# A minibinder against an IPExxxVDY family protein

The binder covers a helical stretch and adjoining loop of the target, an IPExxxVDY family protein from *Owenweeksia hongkongensis*. This surface mixes exposed tyrosines with charged side chains. All structures and binding outcomes here are computational predictions, not assay results.

Target: MAKKIELDEDFYFREATIFGIVSELPDYRLCYMLNEALSLKLKRAPADREFSSKKGTFLYSEFEFDDPEKQVTWLLTTNRKARIKQSEHSATLQLDSLSSETSAVPLVSDLKMIDFFLWYDGESSSSLDAFINKNLKKLSYVRTFQKVNIESSKHIKNLLLEY

Starting design: MSIVEEILEEIKDMDEEELKEKAEEFLEEYDNPSDILEELYNESVDDKAVQKKLNKFHDQIEEVVKEKQQ

A model of the two together, with the target as the first chain:
Amino acid sequence: MAKKIELDEDFYFREATIFGIVSELPDYRLCYMLNEALSLKLKRAPADREFSSKKGTFLYSEFEFDDPEKQVTWLLTTNRKARIKQSEHSATLQLDSLSSETSAVPLVSDLKMIDFFLWYDGESSSSLDAFINKNLKKLSYVRTFQKVNIESSKHIKNLLLEY
Amino acid sequence: MSIVEEILEEIKDMDEEELKEKAEEFLEEYDNPSDILEELYNESVDDKAVQKKLNKFHDQIEEVVKEKQQ
Repeated sequence: MAKKIELDEDFYFREATIFGIVSELPDYRLCYMLNEALSLKLKRAPADREFSSKKGTFLYSEFEFDDPEKQVTWLLTTNRKARIKQSEHSATLQLDSLSSETSAVPLVSDLKMIDFFLWYDGESSSSLDAFINKNLKKLSYVRTFQKVNIESSKHIKNLLLEY
Repeated sequence: MSIVEEILEEIKDMDEEELKEKAEEFLEEYDNPSDILEELYNESVDDKAVQKKLNKFHDQIEEVVKEKQQ
């Protein structure tokens, strides 16, 4: 059963297993490499993950795969290089996606050195952890990775809040 | 057929030299190569052979970009 934390505003905290990845690859290319290494079919989610703060509203790319074998949903979510949501601004500022304004505002601010989160909505297991560790070690474009301790991150809820 | 579908169909059978020539044409023809590349990867997720070819095409694009920045 997934863990549930209720707050005054119906905030839910799910069971999740999260790996932080440091890589300079663009998100779609890391997605390809993770699919090959882990036998996943991550595909760009229909909508970016939105996060609003006093600095503005930011869009973080996300890829998802409903894994029928393991019966979990895998996600790849960018922590950095957010796009600034400008639907209320002039459209001329977004004519060229190569020149799109981006920001270094991290989704999970206490883990600012992490570029991407690879995670799934389920409990960790030693066999799956070993599989992930073994195959991520083979990716030369992944500078480092680490399993994230949810209880030690103040802002990891920004990744998990909407579920 | 979309631009993305045309490119995926074209690169399927290309060798390394052909991919380099295509990469040069791609960068000259499109102002938004990163957006198109993202769509190429996303649309080919179910075809491993095409994705491997796409990754090689992407390598050529990066080499061409590096050559032009020097």

The 70-residue binder docks through helices 3 and 4. Helix 3 meets target Y28, Y32 and the loop around R44, while helix 4 lies against Y28, R29 and Y32. Each variant mutates the working design, the best so far, and is compared with it.

## Contacts around target Y28 and R29

The first variant changes P to Y at position 33, which has no steady target contact, and H to I at position 58, which packs on target Y28 and R29. It is expected to enhance affinity and becomes the working design. I58 keeps both contacts, and Y33 makes no steady one. Binder Y41 gains packing on target C31 and hydrogen bonds to N35 and the L42 backbone. Isoleucine may suit the tyrosine ring and arginine stem, but neither mutation is isolated.

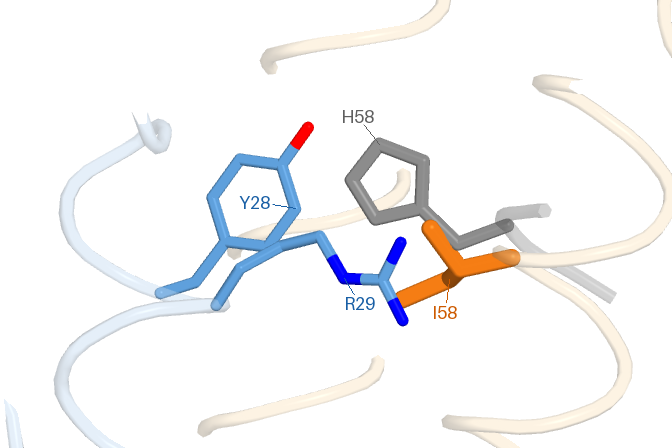
H to I at position 58 beside target Y28 and R29, with the old side chain gray, the new one orange and target residues blue. Here and below, any dashes link polar atoms that lie close in one sampled model; the discussion ignores those that don't recur across predictions.

Next come N to I at position 32, a loop site without steady contact, and D to N at position 59, which forms a salt bridge with target R29. A large reduction in affinity is expected, and no reliable pose emerges. Removing a charge that pairs with the arginine is a plausible cause.

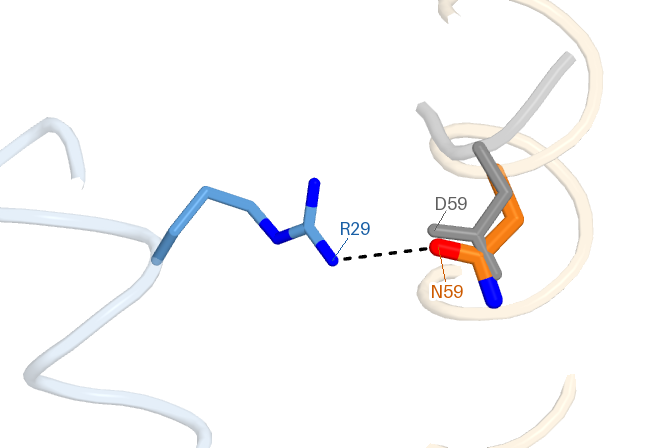
D to N at position 59 beside target R29.

## The target loop and neighboring helix

Another variant combines L to F at position 37, N to D at position 42 and K to R at position 52. L37 packs on target Y28, N42 lies against R44 and hydrogen-bonds to its backbone, and K52 grazes Y32. The combination is expected to reduce affinity sharply, and its placement is uncertain. Phenylalanine may crowd Y28, and aspartate lacks asparagine's hydrogen-bond donor.

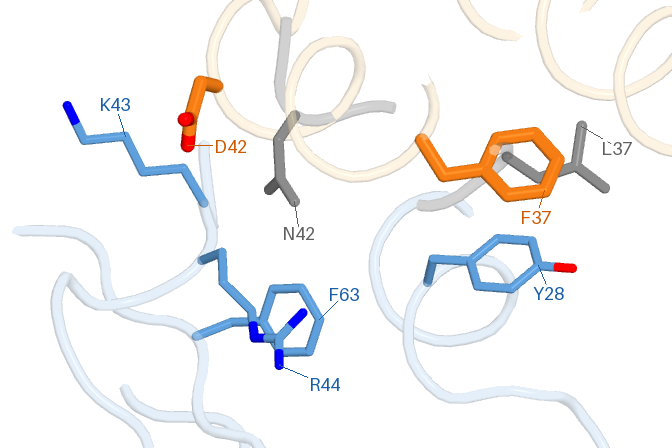
N to D at position 42 and L to F at position 37, with target Y28, K43, R44 and F63.

K to R at position 48, in marginal contact with target E36, accompanies D to Y at position 59, a partner of R29. Expected affinity falls steeply, with no dependable pose. Both variants lacking D59 fare badly, suggesting that its charge matters.

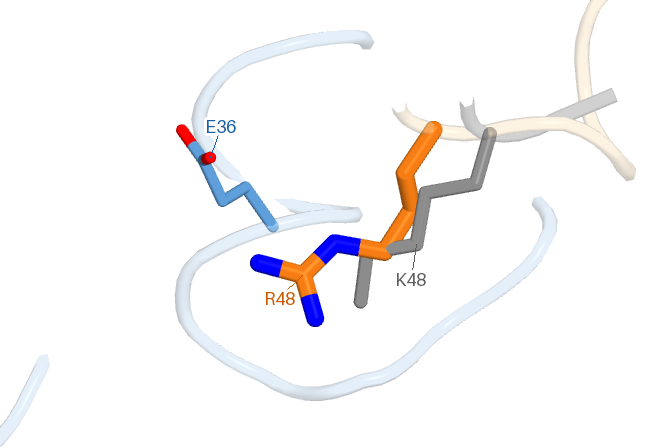
K to R at position 48 near target E36.

E to D at position 38 is paired with V to D at position 45. E38 packs on target Y28 and forms a salt bridge with R44, close to the like-charged D27; V45 rests on K41 and K43. Affinity is expected to be much lower, and the binder cannot be placed confidently. Aspartate may offer too little nonpolar surface, and it also favors helices poorly.

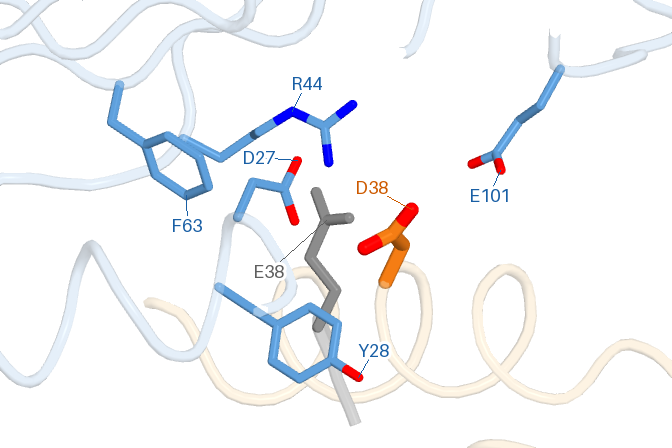
E to D at position 38 with target D27, Y28, R44, F63 and E101.

The following variant changes N to S at position 32, without steady contact, and L to V at position 37, against target Y28. It is expected to reduce affinity greatly. V37 still reaches Y28, and binder N42 and D46 gain contacts with target K43 and K41, respectively. However, binder Y41 loses its C31 packing and its hydrogen bonds, so the shorter valine may seat helix 3 less well.

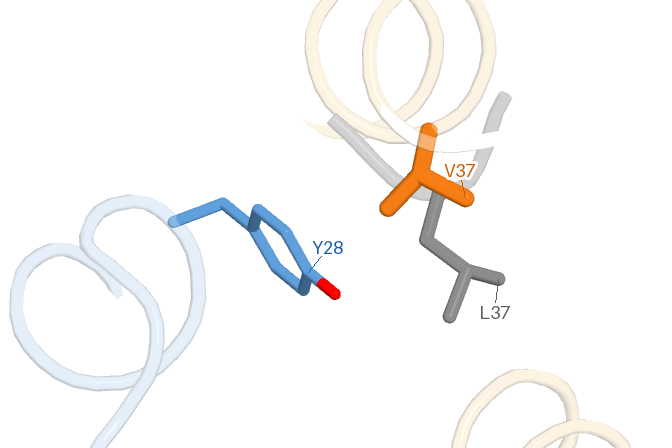
L to V at position 37 beside target Y28.

## Binder helices 3 and 4

E to Q at position 39, V to L at position 50 and L to A at position 54 all replace residues without steady target contact. Together they are expected to enhance affinity, and all are carried forward. The new residues also lack steady contact. Binder Q51 gains a hydrogen bond to target N35 and binder N42 packs on K43, while binder E62 loses packing on R29 but keeps the salt bridge. The effect may be indirect, through how the helices sit together.

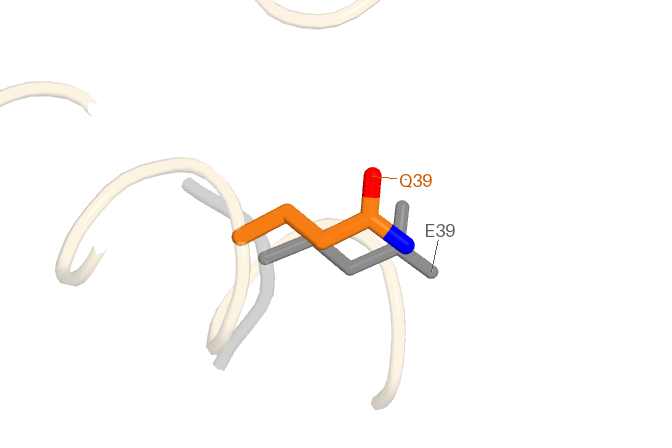
E to Q at position 39, with no target residue close enough to draw.

The next mutations are Y to F at position 41, K to P at position 48 and N to V at position 55. Y41 contacts target Y28, C31, Y32, N35, L42 and F63; K48 brushes E36; N55 hydrogen-bonds to R29 and packs on Y32. Expected affinity is about unchanged, so the working design stays. In a shifted pose, F41 keeps most of the packing without the hydrogen bonds, V55 lies on target Y28 and Y32, and binder L37 and E38 leave Y28. New contacts, including a salt bridge from binder D46 to target K41, may offset the losses.

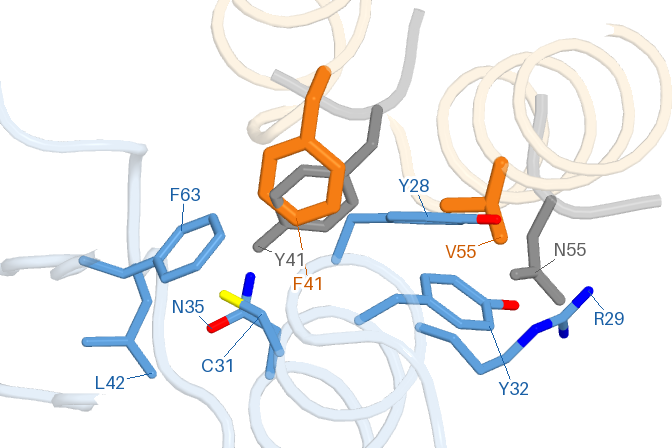
Y to F at position 41 and N to V at position 55, with target Y28, R29, C31, Y32, N35, L42 and F63.

N to V at position 55, again replacing a hydrogen-bond partner of target R29, is then combined with S to T at position 2 and S to D at position 34, both without steady contact. This set is expected to reduce affinity substantially. V55 packs on target Y28, R29 and Y32, and binder L37 and E38 again move off Y28. The contacts do not explain why this similar shift fares so much worse.

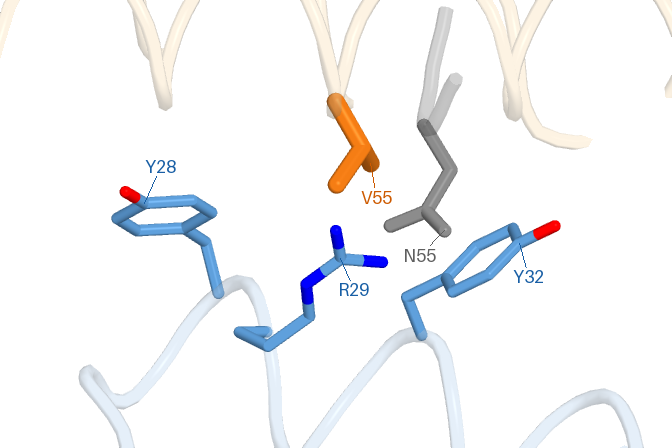
N to V at position 55 with target Y28, R29 and Y32.

E to A at position 17 and S to D at position 34, neither in steady contact, join E to I at position 38, the partner of target R44. Little change in affinity is expected, and the variant is not kept. I38 still packs on target Y28. Losing the salt bridge may be balanced by removing the repulsion with D27.

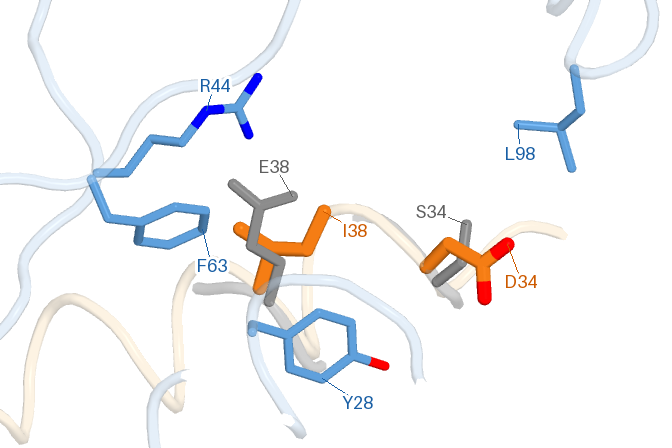
E to I at position 38 and S to D at position 34, with target Y28, R44, F63 and L98.

Q to N at position 51 shortens a residue that packs on target Y32 and hydrogen-bonds to N35, while Q to A at position 69 alters one without steady contact. The pair is expected to reduce affinity severely and yields no trustworthy pose. Asparagine may be too short to serve both target residues.

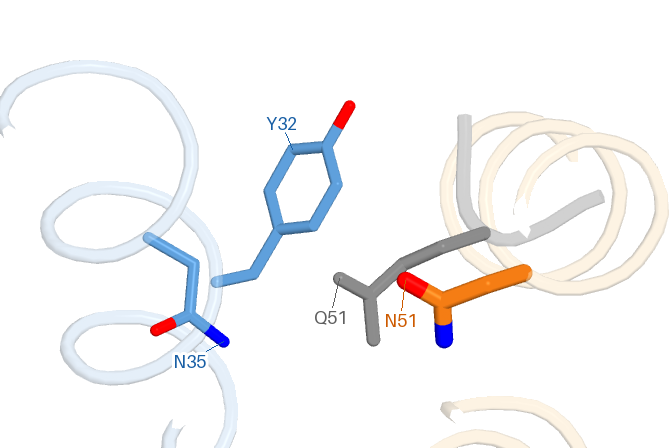
Q to N at position 51 with target Y32 and N35.

## The Y28, R29 and R44 patch

N to V at position 55 and E to V at position 62 replace a hydrogen-bond partner and a salt-bridge partner of target R29. They are expected to reduce affinity. V55 packs on target Y28, R29 and Y32, while V62 only skims Y28, L95 and L98. Binder L37 moves from Y28 to L95 as the pose shifts, suggesting that polar contacts with R29 help hold the orientation.

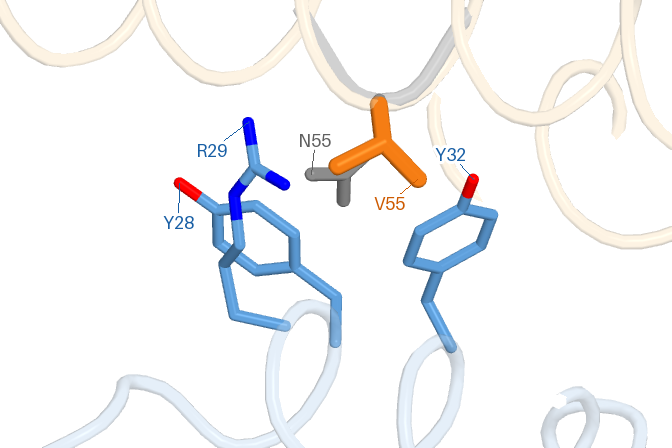
N to V at position 55 with target Y28, R29 and Y32, the old binder overlaid on the new pose.

A further variant changes D to E at position 46, A to V at position 54 and I to H at position 58. D46 grazes target K41 and K43, A54 has no steady contact, and I58 packs on R29. Lower affinity is expected. E46 forms a salt bridge with K41 and H58 still meets R29, but binder Y41 loses its C31 packing and hydrogen bonds. As the starting design also has H58 and lacks these contacts, isoleucine may help seat Y41.

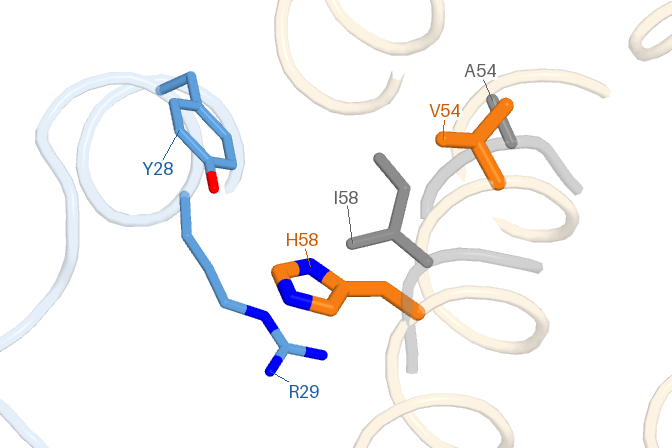
I to H at position 58 and A to V at position 54, with target Y28 and R29.

E to F at position 38, N to Q at position 42 and I to W at position 58 enlarge residues touching target Y28 and R44, K43 and R44, and R29, respectively. Expected affinity drops heavily, and no convincing pose is found. The added bulk may hold the surfaces apart.

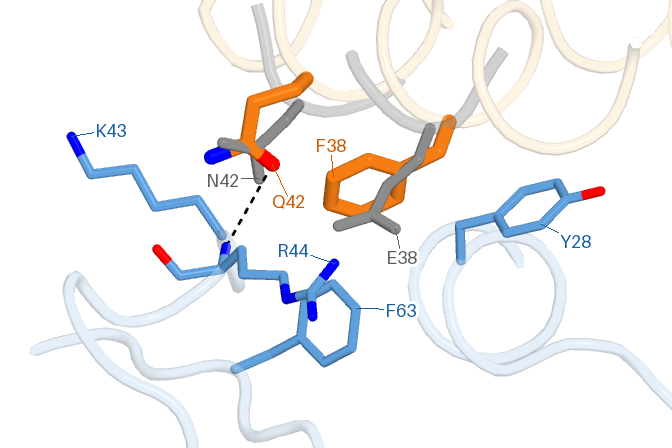
E to F at position 38 and N to Q at position 42, with target Y28, K43, R44 and F63.

E to I at position 38, Y to F at position 41 and E to I at position 62 remove polar groups that bond to target R44, N35 and L42, and R29, respectively. Affinity is expected to stay similar, and the working design is retained. The pose shifts: I38 packs on target R44, L93, Q94 and L95, I62 on Y28, S97 and L98, and F41 keeps most of its packing. Binder N55 loses its hydrogen bond to R29, and I58 leaves that residue. Burial against the leucines may compensate.

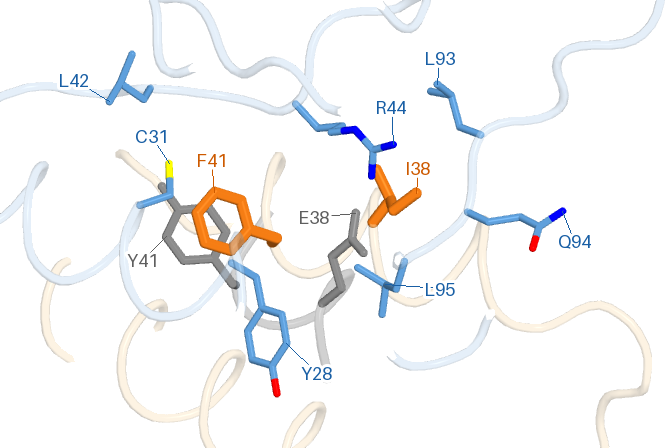
Y to F at position 41 and E to I at position 38, with target Y28, C31, L42, R44, L93, Q94 and L95.

V to E at position 45, which rests on target K41 and K43, comes with I to E at position 58, which rests on R29. The variant is expected to reduce affinity by a wide margin. E58 hydrogen-bonds to target Y28 and packs on Y28 and R29, E45 touches only K43, and neither forms a salt bridge. Binder Y41 again loses its C31 packing and hydrogen bonds. These sites seem to favor nonpolar packing despite the positive charges nearby.

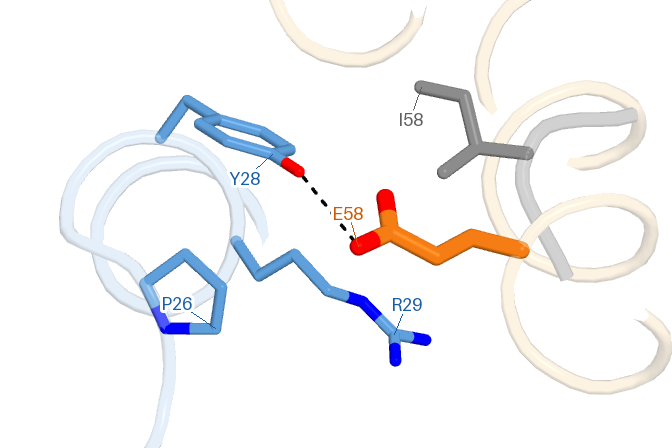
I to E at position 58 with target P26, Y28 and R29.

## The overall interface

The best design carries P to Y at position 33, E to Q at position 39, V to L at position 50, L to A at position 54 and H to I at position 58. It has a confidently modelled interface and is expected to enhance affinity greatly over the start.

Final design: MSIVEEILEEIKDMDEEELKEKAEEFLEEYDNYSDILEQLYNESVDDKALQKKANKFIDQIEEVVKEKQQ

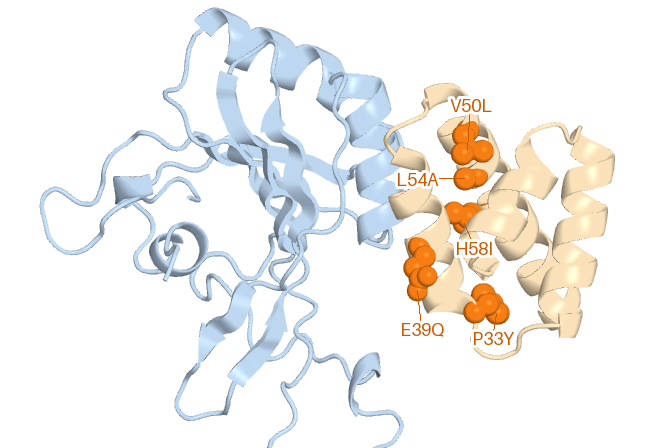
The final complex, with the target pale blue, the binder pale orange and side chains that differ from the start as orange spheres.

The predictions favor an aromatic ring at binder position 41, seated among target Y28, C31, Y32 and F63; its hydroxyl appears dispensable in shifted poses. They favor aliphatic residues around it: leucine at 37 on target Y28, valine at 45 on K41 and K43, and isoleucine at 58 on R29. Binder N42 and Q51 supply amides for the target R44 backbone and N35, while binder N55, D59 and E62 engage target R29. Position 38 tolerates glutamate or isoleucine.

Because every variant combines mutations, these preferences remain inferences. The predictions argue against removing the charge at 59, placing acids at 45 and 58, shortening 37 or 51, and adding bulk at 38, 42 and 58 together.